# Fitting a nanobody to a YraN family protein

How should a binder meet a surface that is charged in one place and greasy right next door? This site, on a YraN family protein from Slackia, posed that problem. A helix ran from exposed glutamates into alanines and a leucine, and beside it lay strands with both hydrophobic side chains and backbone groups available for hydrogen bonding.

The target sequence: MCNNSLFEKAVKASARFLERRGYEVAEQNWSPEGSDESVPLIAYDDDTLVFIDVKVRNGAEGFAPEAETDREAMEVLAAKYLAETDVDPDFRVRFDIISMMVIAESRALLRHHINAFSEAA

The starting binder, a 118-residue nanobody: EVQLVESGGGLVQPGGSLRLSCAASDYTFSIDVWGWYRQAPGKGREFVAAISRSDRTSYADSVKGRFTISRDNSKNTVYLQMNSLRAEDTAVYYCAALDFGSSYSIYWGQGTQVTVSS

Predicted structure:
């Protein structure tokens, strides 16, 4: 069980952010059976299945860099998730990163890096 | 258009071995993850194994220690070595290639039958 209440709040806030933008959130903190690894958010953006890492920092630290995401771990988790979904063969898969920075008691900045893994070559 | 071609399926006795291969027809893509999945009649699709660009592997618990996934990037091919086969391994086996960098596409093979029977 994760004891990081800031992270849990960030995941919930990110899910609401995505829903307001028309995503259908399918999973929060999804893990395959018997694994300690998880995907913070999985959502549909129309015909695209999106796997989303969530980062959160206190404001003096700035936004977390994209390099902190373990891309291959996320990609393998996605492959496991595909066994659990009835995904149409024509669905696309995408990886996003949401970074949040808490700047005051009730204020945070949010960056949504759509398709964050597209330059992995 | 990328196509995946599986081979190596067949009929084998319990305790036997098979080696599956899956090759991509197009050499212009960088595959980020290869996966093997299987589906027995009347059951849902089951994850079997995956391998990443850096050879990080993952296996379903039901096959760990018996199956080995590997790949050859120069041939755009993934393999599944299946040892100590059991009747419960009987299924159609599918490969998948996941290209997250350029096309955002999942490519599925047509499947190859593996039957483990006395």
């Amino acid at each position: 069980m994760c004891n990081n209440s800031l992270f849990e709040k960030a995941v919930k806030a990110s899910a609401r952010f995505l829903e307001r933008r028309g995503y259908e959130v399918a999973e929060q903190n999804w893990s395959p059976e018997g694994s300690d690894e998880s995907v913070p958010l999985i959502a549909y953006d129309d015909d695209t299945l999106v796997f989303i890492d969530v980062k959160v920092r206190n404001g003096a630290e700035g936004f977390a860099p994209e390099a902190e995401t373990d891309r291959e771990a996320m990609e393998v988790l996605a492959a496991k998730y595909l066994a659990e979904t009835d995904v149409d063969p024509d669905f696309r898969v995408r990886f996003d990163i949401i970074s949040m920075m808490v700047i005051a008691e009730s204020r945070a900045l949010l960056r949504h890096h759509i398709n964050a893994f597209s330059e992995a070559a | 258009e990328v196509q995946l071609v599986e081979s190596g399926g067949g009929l084998v006795q319990p305790g036997g071995s098979l080696r599956l291969s899956c090759a991509a027809s197009d050499y212009t893509f960088s595959i980020d993850v290869w996966g093997w999945y299987r589906q027995a009649p009347g059951k849902g699709r089951e994850f079997v194994a995956a391998i990443s660009r850096s050879d990080r592997t993952s296996y379903a618990d039901s096959v760990k220690g018996r199956f080995t996934i590997s790949r050859d990037n120069s041939k755009n091919t993934v393999y599944l070595q299946m040892n100590s086969l059991r009747a419960e391994d009987t299924a159609v086996y599918y490969c998948a290639a996941l290209d997250f960098g350029s096309s955002y596409s999942i490519y599925w093979g047509q499947g190859t039958q593996v039957t483990v029977s006395s």

All structures were computed, and so was every verdict on whether binding rose, fell or held steady; nothing was measured. Residues are numbered sequentially along each chain, without an antibody numbering scheme.

In the starting model, the binder's CDR2 loop faced the target's Asp70 and Glu72, while CDR1 sat beside Glu75. The framework lay along the helix from Ala79 to Ala83, and CDR3 reached across to the strand carrying Arg92, Val93 and Phe95. A script chose the substitutions, and each mutant was built on the running best and compared with it.

## F100L and Y104F

Basically, F100L and Y104F together pushed predicted binding downward. Both sat in CDR3. The binder's Phe100 had rested against the target's Glu75, Val93 and Phe95, and the smaller leucine lost Val93. The binder's Tyr104 had touched Arg92, Asn115 and Ser118, with hydrogen bonds to Asn115 and the Val93 backbone; phenylalanine kept only a packing contact with Val93.

The nanobody shifted and picked up helix contacts, which apparently did not make up for a looser hold on the strand. Neither substitution could be blamed alone, and both were dropped.

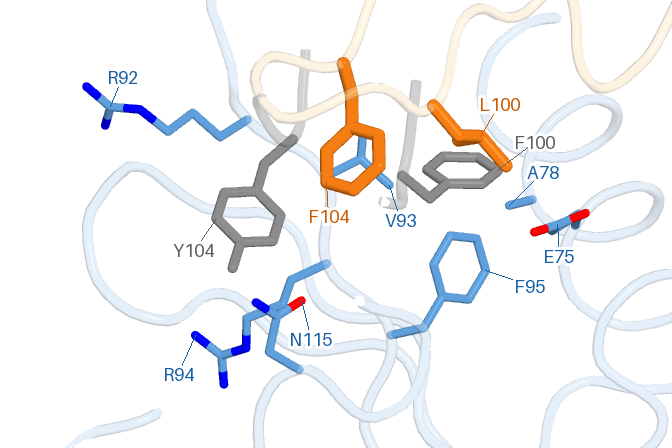
Y104F and F100L near the target's Glu75, Arg92, Val93, Phe95 and Asn115, with old side chains in gray, new ones in orange and target residues in blue. Dashes in these pictures mark polar contacts in a single prediction; the text follows the consensus of the predictions, so the two can differ.

## S54H and I106W

I'd call the pairing of S54H and I106W a predicted loser for binding the target. In CDR2, Ser54 had hydrogen-bonded to the target's Glu72, and in CDR3, Ile106 had nestled against the target's Leu82 and Val93. The mutant could not be placed reliably, so there were no new contacts to read. Both replacements were bulkier, and either might have crowded the interface. The starting design stayed.

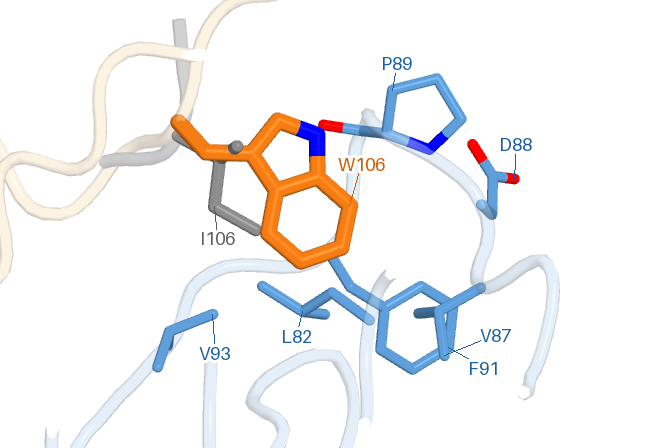
I106W beside the target's Leu82, Pro89, Phe91 and Val93.

## S52T

With S52T, predicted binding came out stronger than for the running best. The binder's Ser52, in CDR2, had leaned against the target's Glu72 and hydrogen-bonded to it, and threonine did the same. The contacts therefore did not explain the gain. Threonine keeps the hydroxyl and adds a methyl group, which may have filled a little space or steadied the hydroxyl. S52T was carried forward.

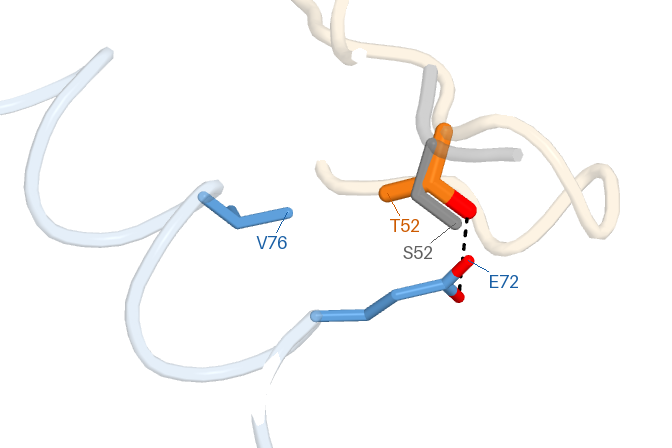
S52T next to the target's Glu72 and Val76.

## S54G

Basically, S54G left predicted binding about where it was. In the running best, the binder's Ser54 hydrogen-bonded to the target's Glu72 through both its side chain and its backbone. Glycine kept the backbone bond, and farther off, the binder's Leu98 lost touch with Ala79. The hydroxyl seemed dispensable, perhaps because the backbone and the nearby Thr52 already served that carboxylate. Serine was retained.

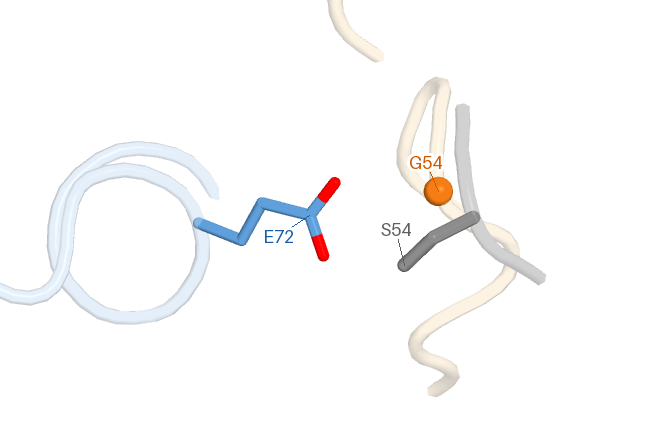
S54G beside the target's Glu72.

## V33Y

I'd call V33Y a heavy loser for predicted binding. Val33, in CDR1, had sat against the target's Glu75. Tyrosine lay against Val76 and Ala79 instead, and the whole binder moved. Its framework Arg45 lost hydrogen bonds to the backbone of Leu82 and Thr85, and its Asp32 lost a salt bridge to Arg71 that was present in the running best.

A new contact between the binder's Trp108 and Ala83 was little compensation. The ring was probably too large for a spot so close to the helix, and valine stayed.

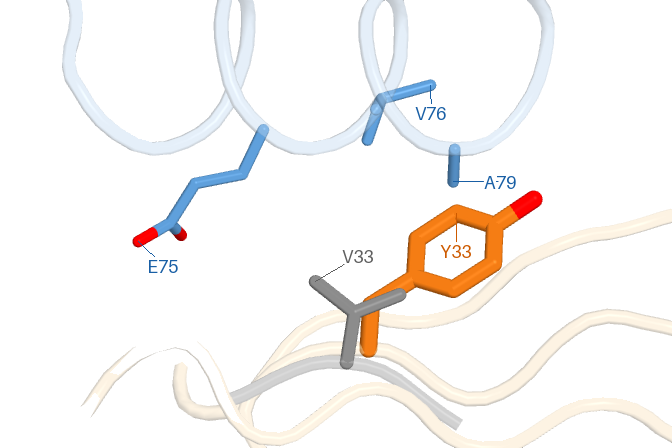
V33Y with the target's Glu75, Val76 and Ala79.

## T52R

With T52R, predicted binding came out far weaker than for the running best. On paper, arginine suits a glutamate, and Thr52 in CDR2 had been touching and hydrogen-bonding to the target's Glu72. Yet the mutant had no trustworthy bound arrangement. A likely reading was that a position already so close to its partner had no room for a long side chain, whatever its charge. Threonine was kept.

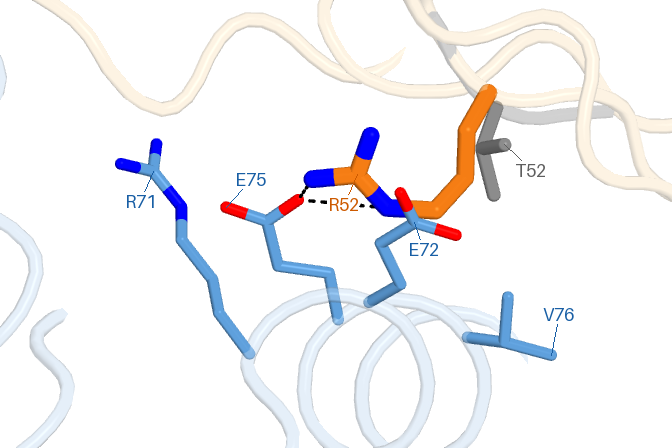
T52R among the target's Arg71, Glu72, Glu75 and Val76.

## T52F and F100H

Basically, T52F with F100H pushed predicted binding steeply downward. The first replaced the CDR2 hydroxyl serving the target's Glu72 with a bulky nonpolar ring. The second put a more polar ring into CDR3, where Phe100 had met the target's Glu75, Val93 and Phe95. The complex could not be modelled with confidence, and this mutant could not divide the blame. Neither was adopted.

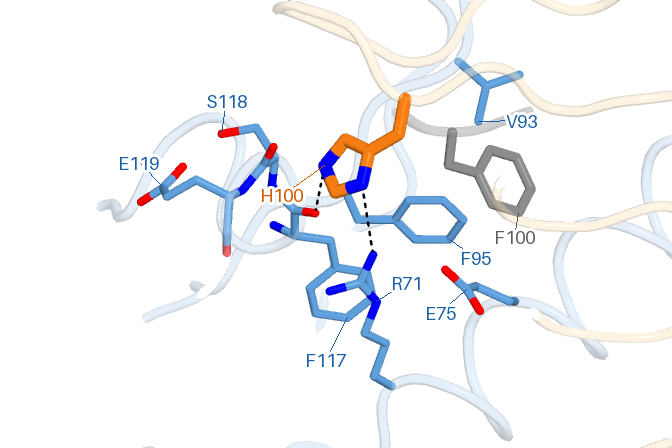
F100H near the target's Glu75, Val93, Phe95 and Phe117.

## S54T

I'd call S54T neutral for predicted binding. Threonine preserved the side-chain and backbone hydrogen bonds from this CDR2 position to the target's Glu72, and added some packing against it. Since glycine, serine and threonine all fared alike, the backbone bond they shared may have mattered more than the choice of small side chain. Ser54 remained.

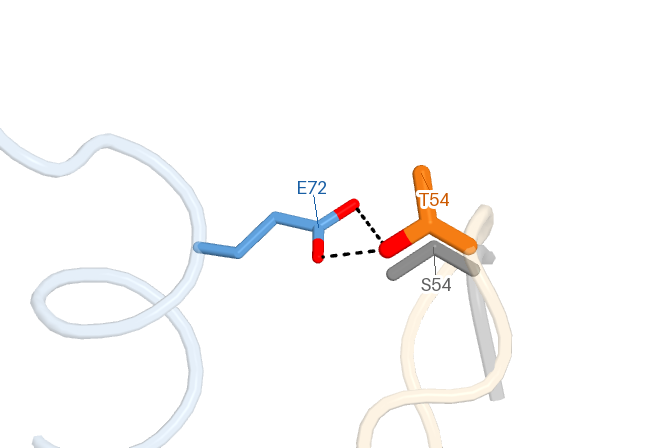
S54T alongside the target's Glu72.

## D32N and Y104F

With D32N and Y104F, predicted binding came out stronger than for the running best. In CDR1, Asp32 had formed a salt bridge with the target's Arg71, but it also held a negative charge close to Glu75. Neutral asparagine gave up the bridge and hydrogen-bonded to Glu75, plausibly turning a repulsion into an attraction.

In CDR3, Phe104 lost the tyrosine's hydrogen bond to the target's Asn115. Unlike in the first mutant, it stayed against Arg92 and Asn115 and kept the backbone pairing with Val93, and it touched Ser118 too. Elsewhere, the binder's Arg53 gained a salt bridge to Glu119, and its Arg56 met Ala73. Both substitutions were carried forward, with the credit undivided.

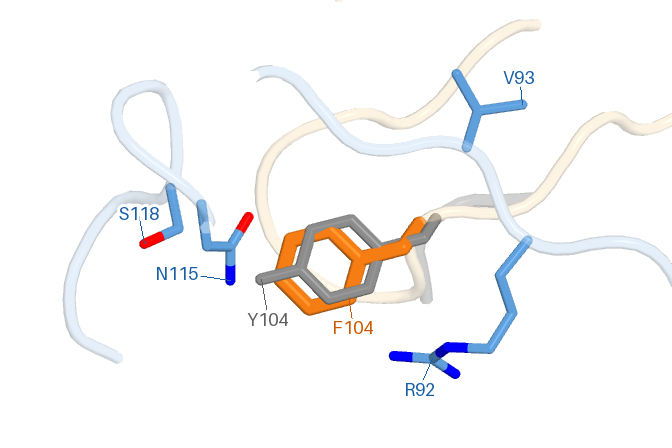
Y104F with the target's Arg92, Val93, Asn115 and Ser118.

## L98E

Basically, L98E pushed predicted binding downward. The binder's Leu98, in CDR3, had covered the target's Ala79 and Leu82, whereas glutamate touched only Ala79. The nanobody shifted, and despite some new helix contacts, its framework Tyr37 and Arg45 lost their hydrogen bonds to the backbone of Ala79 and Leu82, respectively. A carboxylate is costly to strip of water, and this nonpolar patch probably offered nothing in return. Leucine stayed.

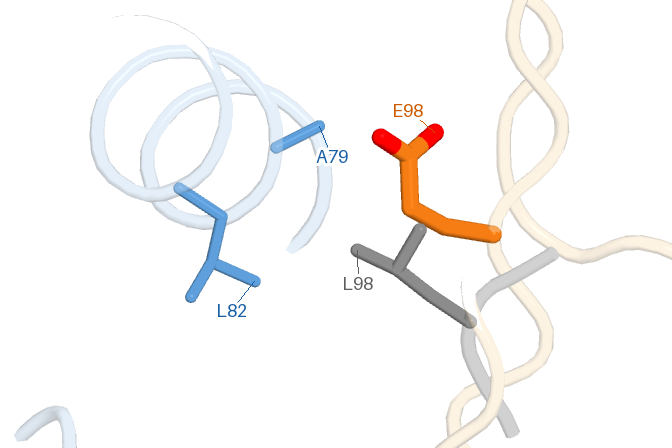
L98E facing the target's Ala79 and Leu82.

## R56F

I'd call R56F a major loser for predicted binding. Arg56, in CDR2, had made a salt bridge with the target's Asp70 and touched Ala73. Phenylalanine settled against Glu72 and Val76 instead. The binder also lost the Arg53 bridge to Glu119, the Ser54 backbone bond to Glu72 and the Phe47 contact with Ala79. Nonpolar packing seemed a poor substitute for a positive charge at this acidic end of the site, and arginine was kept.

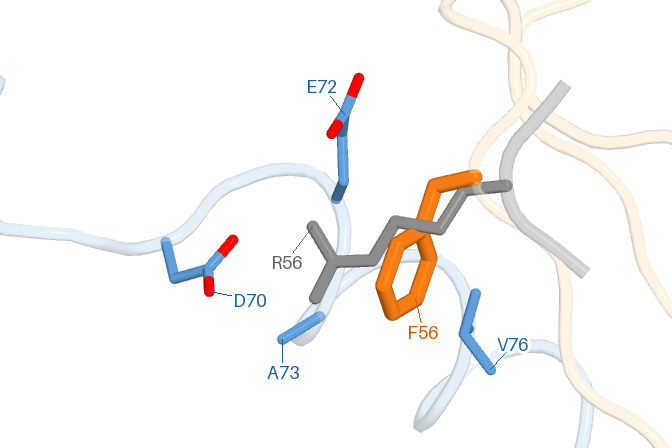
R56F near the target's Asp70, Glu72, Ala73 and Val76.

## N32L

With N32L, predicted binding came out weaker than for the running best. Leucine is close to asparagine in size, but it could only rest against the target's Glu75, where the CDR1 amide had made a hydrogen bond. The binder's Phe104 also slipped off Arg92. Leucine is uncharged too, so the result suggested that hydrogen bonding mattered here, beyond simply avoiding a negative charge. Asn32 stayed.

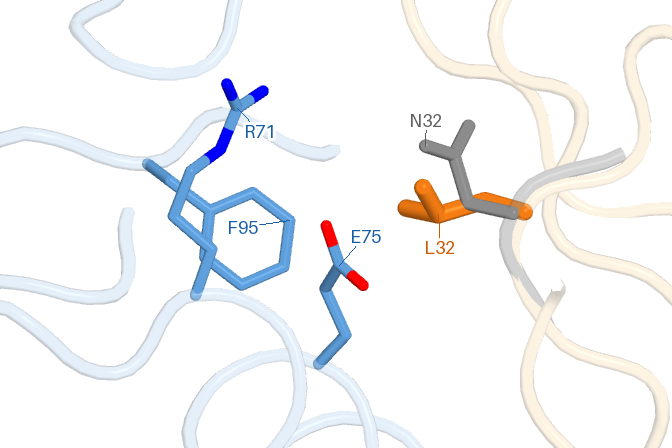
N32L with the target's Arg71, Glu75 and Phe95.

## L98W and F104Y

Basically, L98W and F104Y together pushed predicted binding downward. Both were in CDR3. Tryptophan kept the leucine's contact with the target's Ala79 but lost Leu82. The restored tyrosine touched Arg92 and Val93, but lacked the phenylalanine's backbone pairing with Val93 and its contacts with Asn115 and Ser118.

The binder's Val33 and Phe100 gained helix contacts, while its Arg45 let go of the Leu82 and Thr85 backbone. The large indole may have disturbed the fit, though neither substitution was tested alone. Both were discarded.

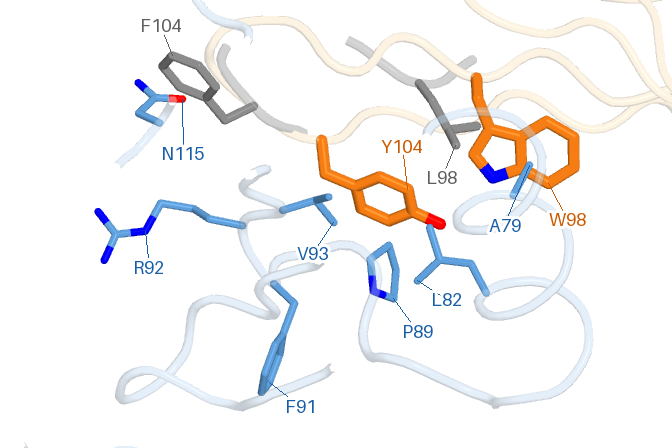
F104Y and L98W near the target's Ala79, Leu82, Arg92, Val93 and Asn115.

## T52F

I'd call T52F by itself a severe loser for predicted binding. The CDR2 threonine's close, hydrogen-bonded fit to the target's Glu72 gave way to a complex too uncertain to interpret. Phenylalanine here was thus enough to account for the earlier result with F100H, leaving the histidine's own effect unknown. Together with T52R, it pointed to a tight spot suited to a small hydroxyl-bearing residue. Thr52 remained.

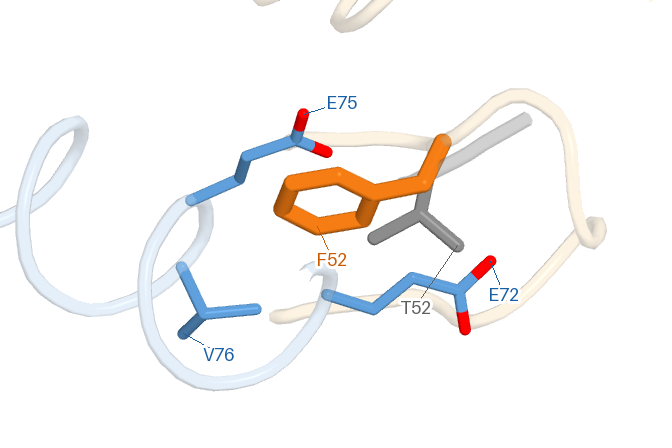
T52F beside the target's Glu72, Glu75 and Val76.

## F100M

With F100M, predicted binding came out stronger than for the running best. The CDR3 phenylalanine had lain against the target's Glu75, Val93 and Phe95. Methionine kept Val93 and traded the others for the target's Phe51 and Phe117. Its flexible, unbranched chain may have reached into an aromatic cluster in a way that a rigid ring or a branched leucine could not.

Nearby, the binder's Leu98 moved from Ala79 to Ala78, Val33 picked up Ala79, and Tyr37 gained Leu82. F100M was carried forward.

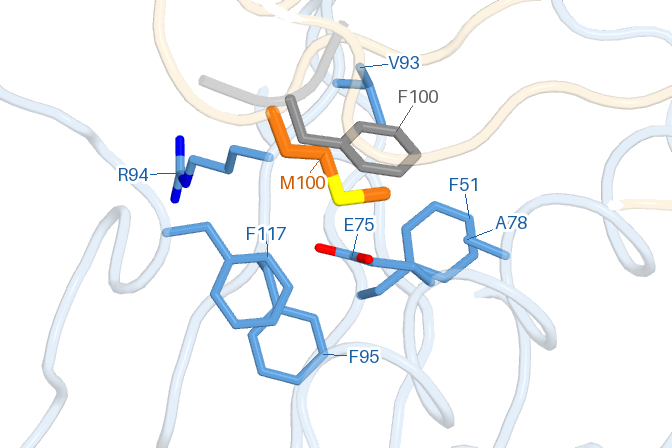
F100M among the target's Phe51, Glu75, Val93, Phe95 and Phe117.

## G101S

Basically, G101S pushed predicted binding nowhere in particular. Gly101, in CDR3, had paired its backbone with that of the target's Glu119. Serine kept this bond, touched Glu119, and added hydrogen bonds to Arg71 and the Phe117 backbone. The richer contacts did not explain the flat result, although such bonds may merely replace ones made with water. Glycine was retained.

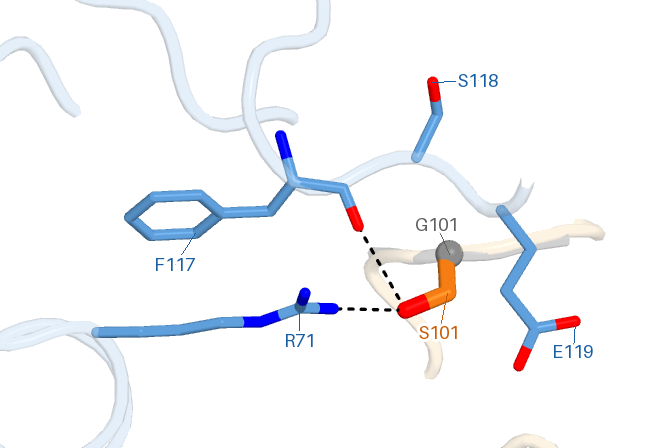
G101S with the target's Arg71, Phe117, Ser118 and Glu119.

## What this target wants from a binder

The overall best design carried D32N, S52T, F100M and Y104F. It was predicted to bind far better than the starting nanobody, with a confidently modelled interface.

Its sequence: EVQLVESGGGLVQPGGSLRLSCAASDYTFSINVWGWYRQAPGKGREFVAAITRSDRTSYADSVKGRFTISRDNSKNTVYLQMNSLRAEDTAVYYCAALDMGSSFSIYWGQGTQVTVSS

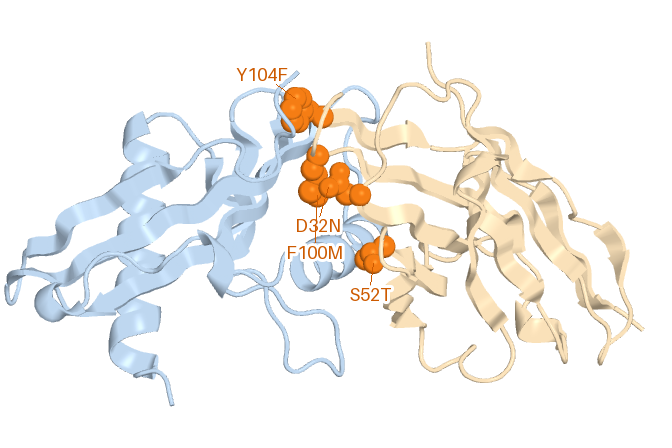
The whole final complex, with the target in pale blue, the binder in pale orange and the side chains that differ from the start as orange spheres.

At the acidic end of the site, the predictions favored well-sized polar partners. The binder's Thr52 offered a compact hydroxyl to Glu72, Asn32 a neutral amide to Glu75, and Arg56 a positive charge to Asp70. Positions 54 and 101 bonded through their backbones and tolerated the small replacements tried.

Across the hydrophobic middle, the predictions favored a small Val33, an aliphatic Leu98 against Ala78 and Leu82, and a flexible Met100 reaching the target's Phe51, Val93 and Phe117. The binder's Ile106 spanned Leu82 and Val93, and its Phe104 lay along Arg92 while pairing with the Val93 backbone, though neither was tested in isolation. The framework's Tyr37 and Arg45 held the target's backbone around the end of the helix, and several weaker mutants loosened that hold.

The predictions argued against bulk at binder positions 33 and 52, a negative charge at 98, and nonpolar replacements at 32 and 56. They favored matching the size and chemistry of each patch over simply adding contacts.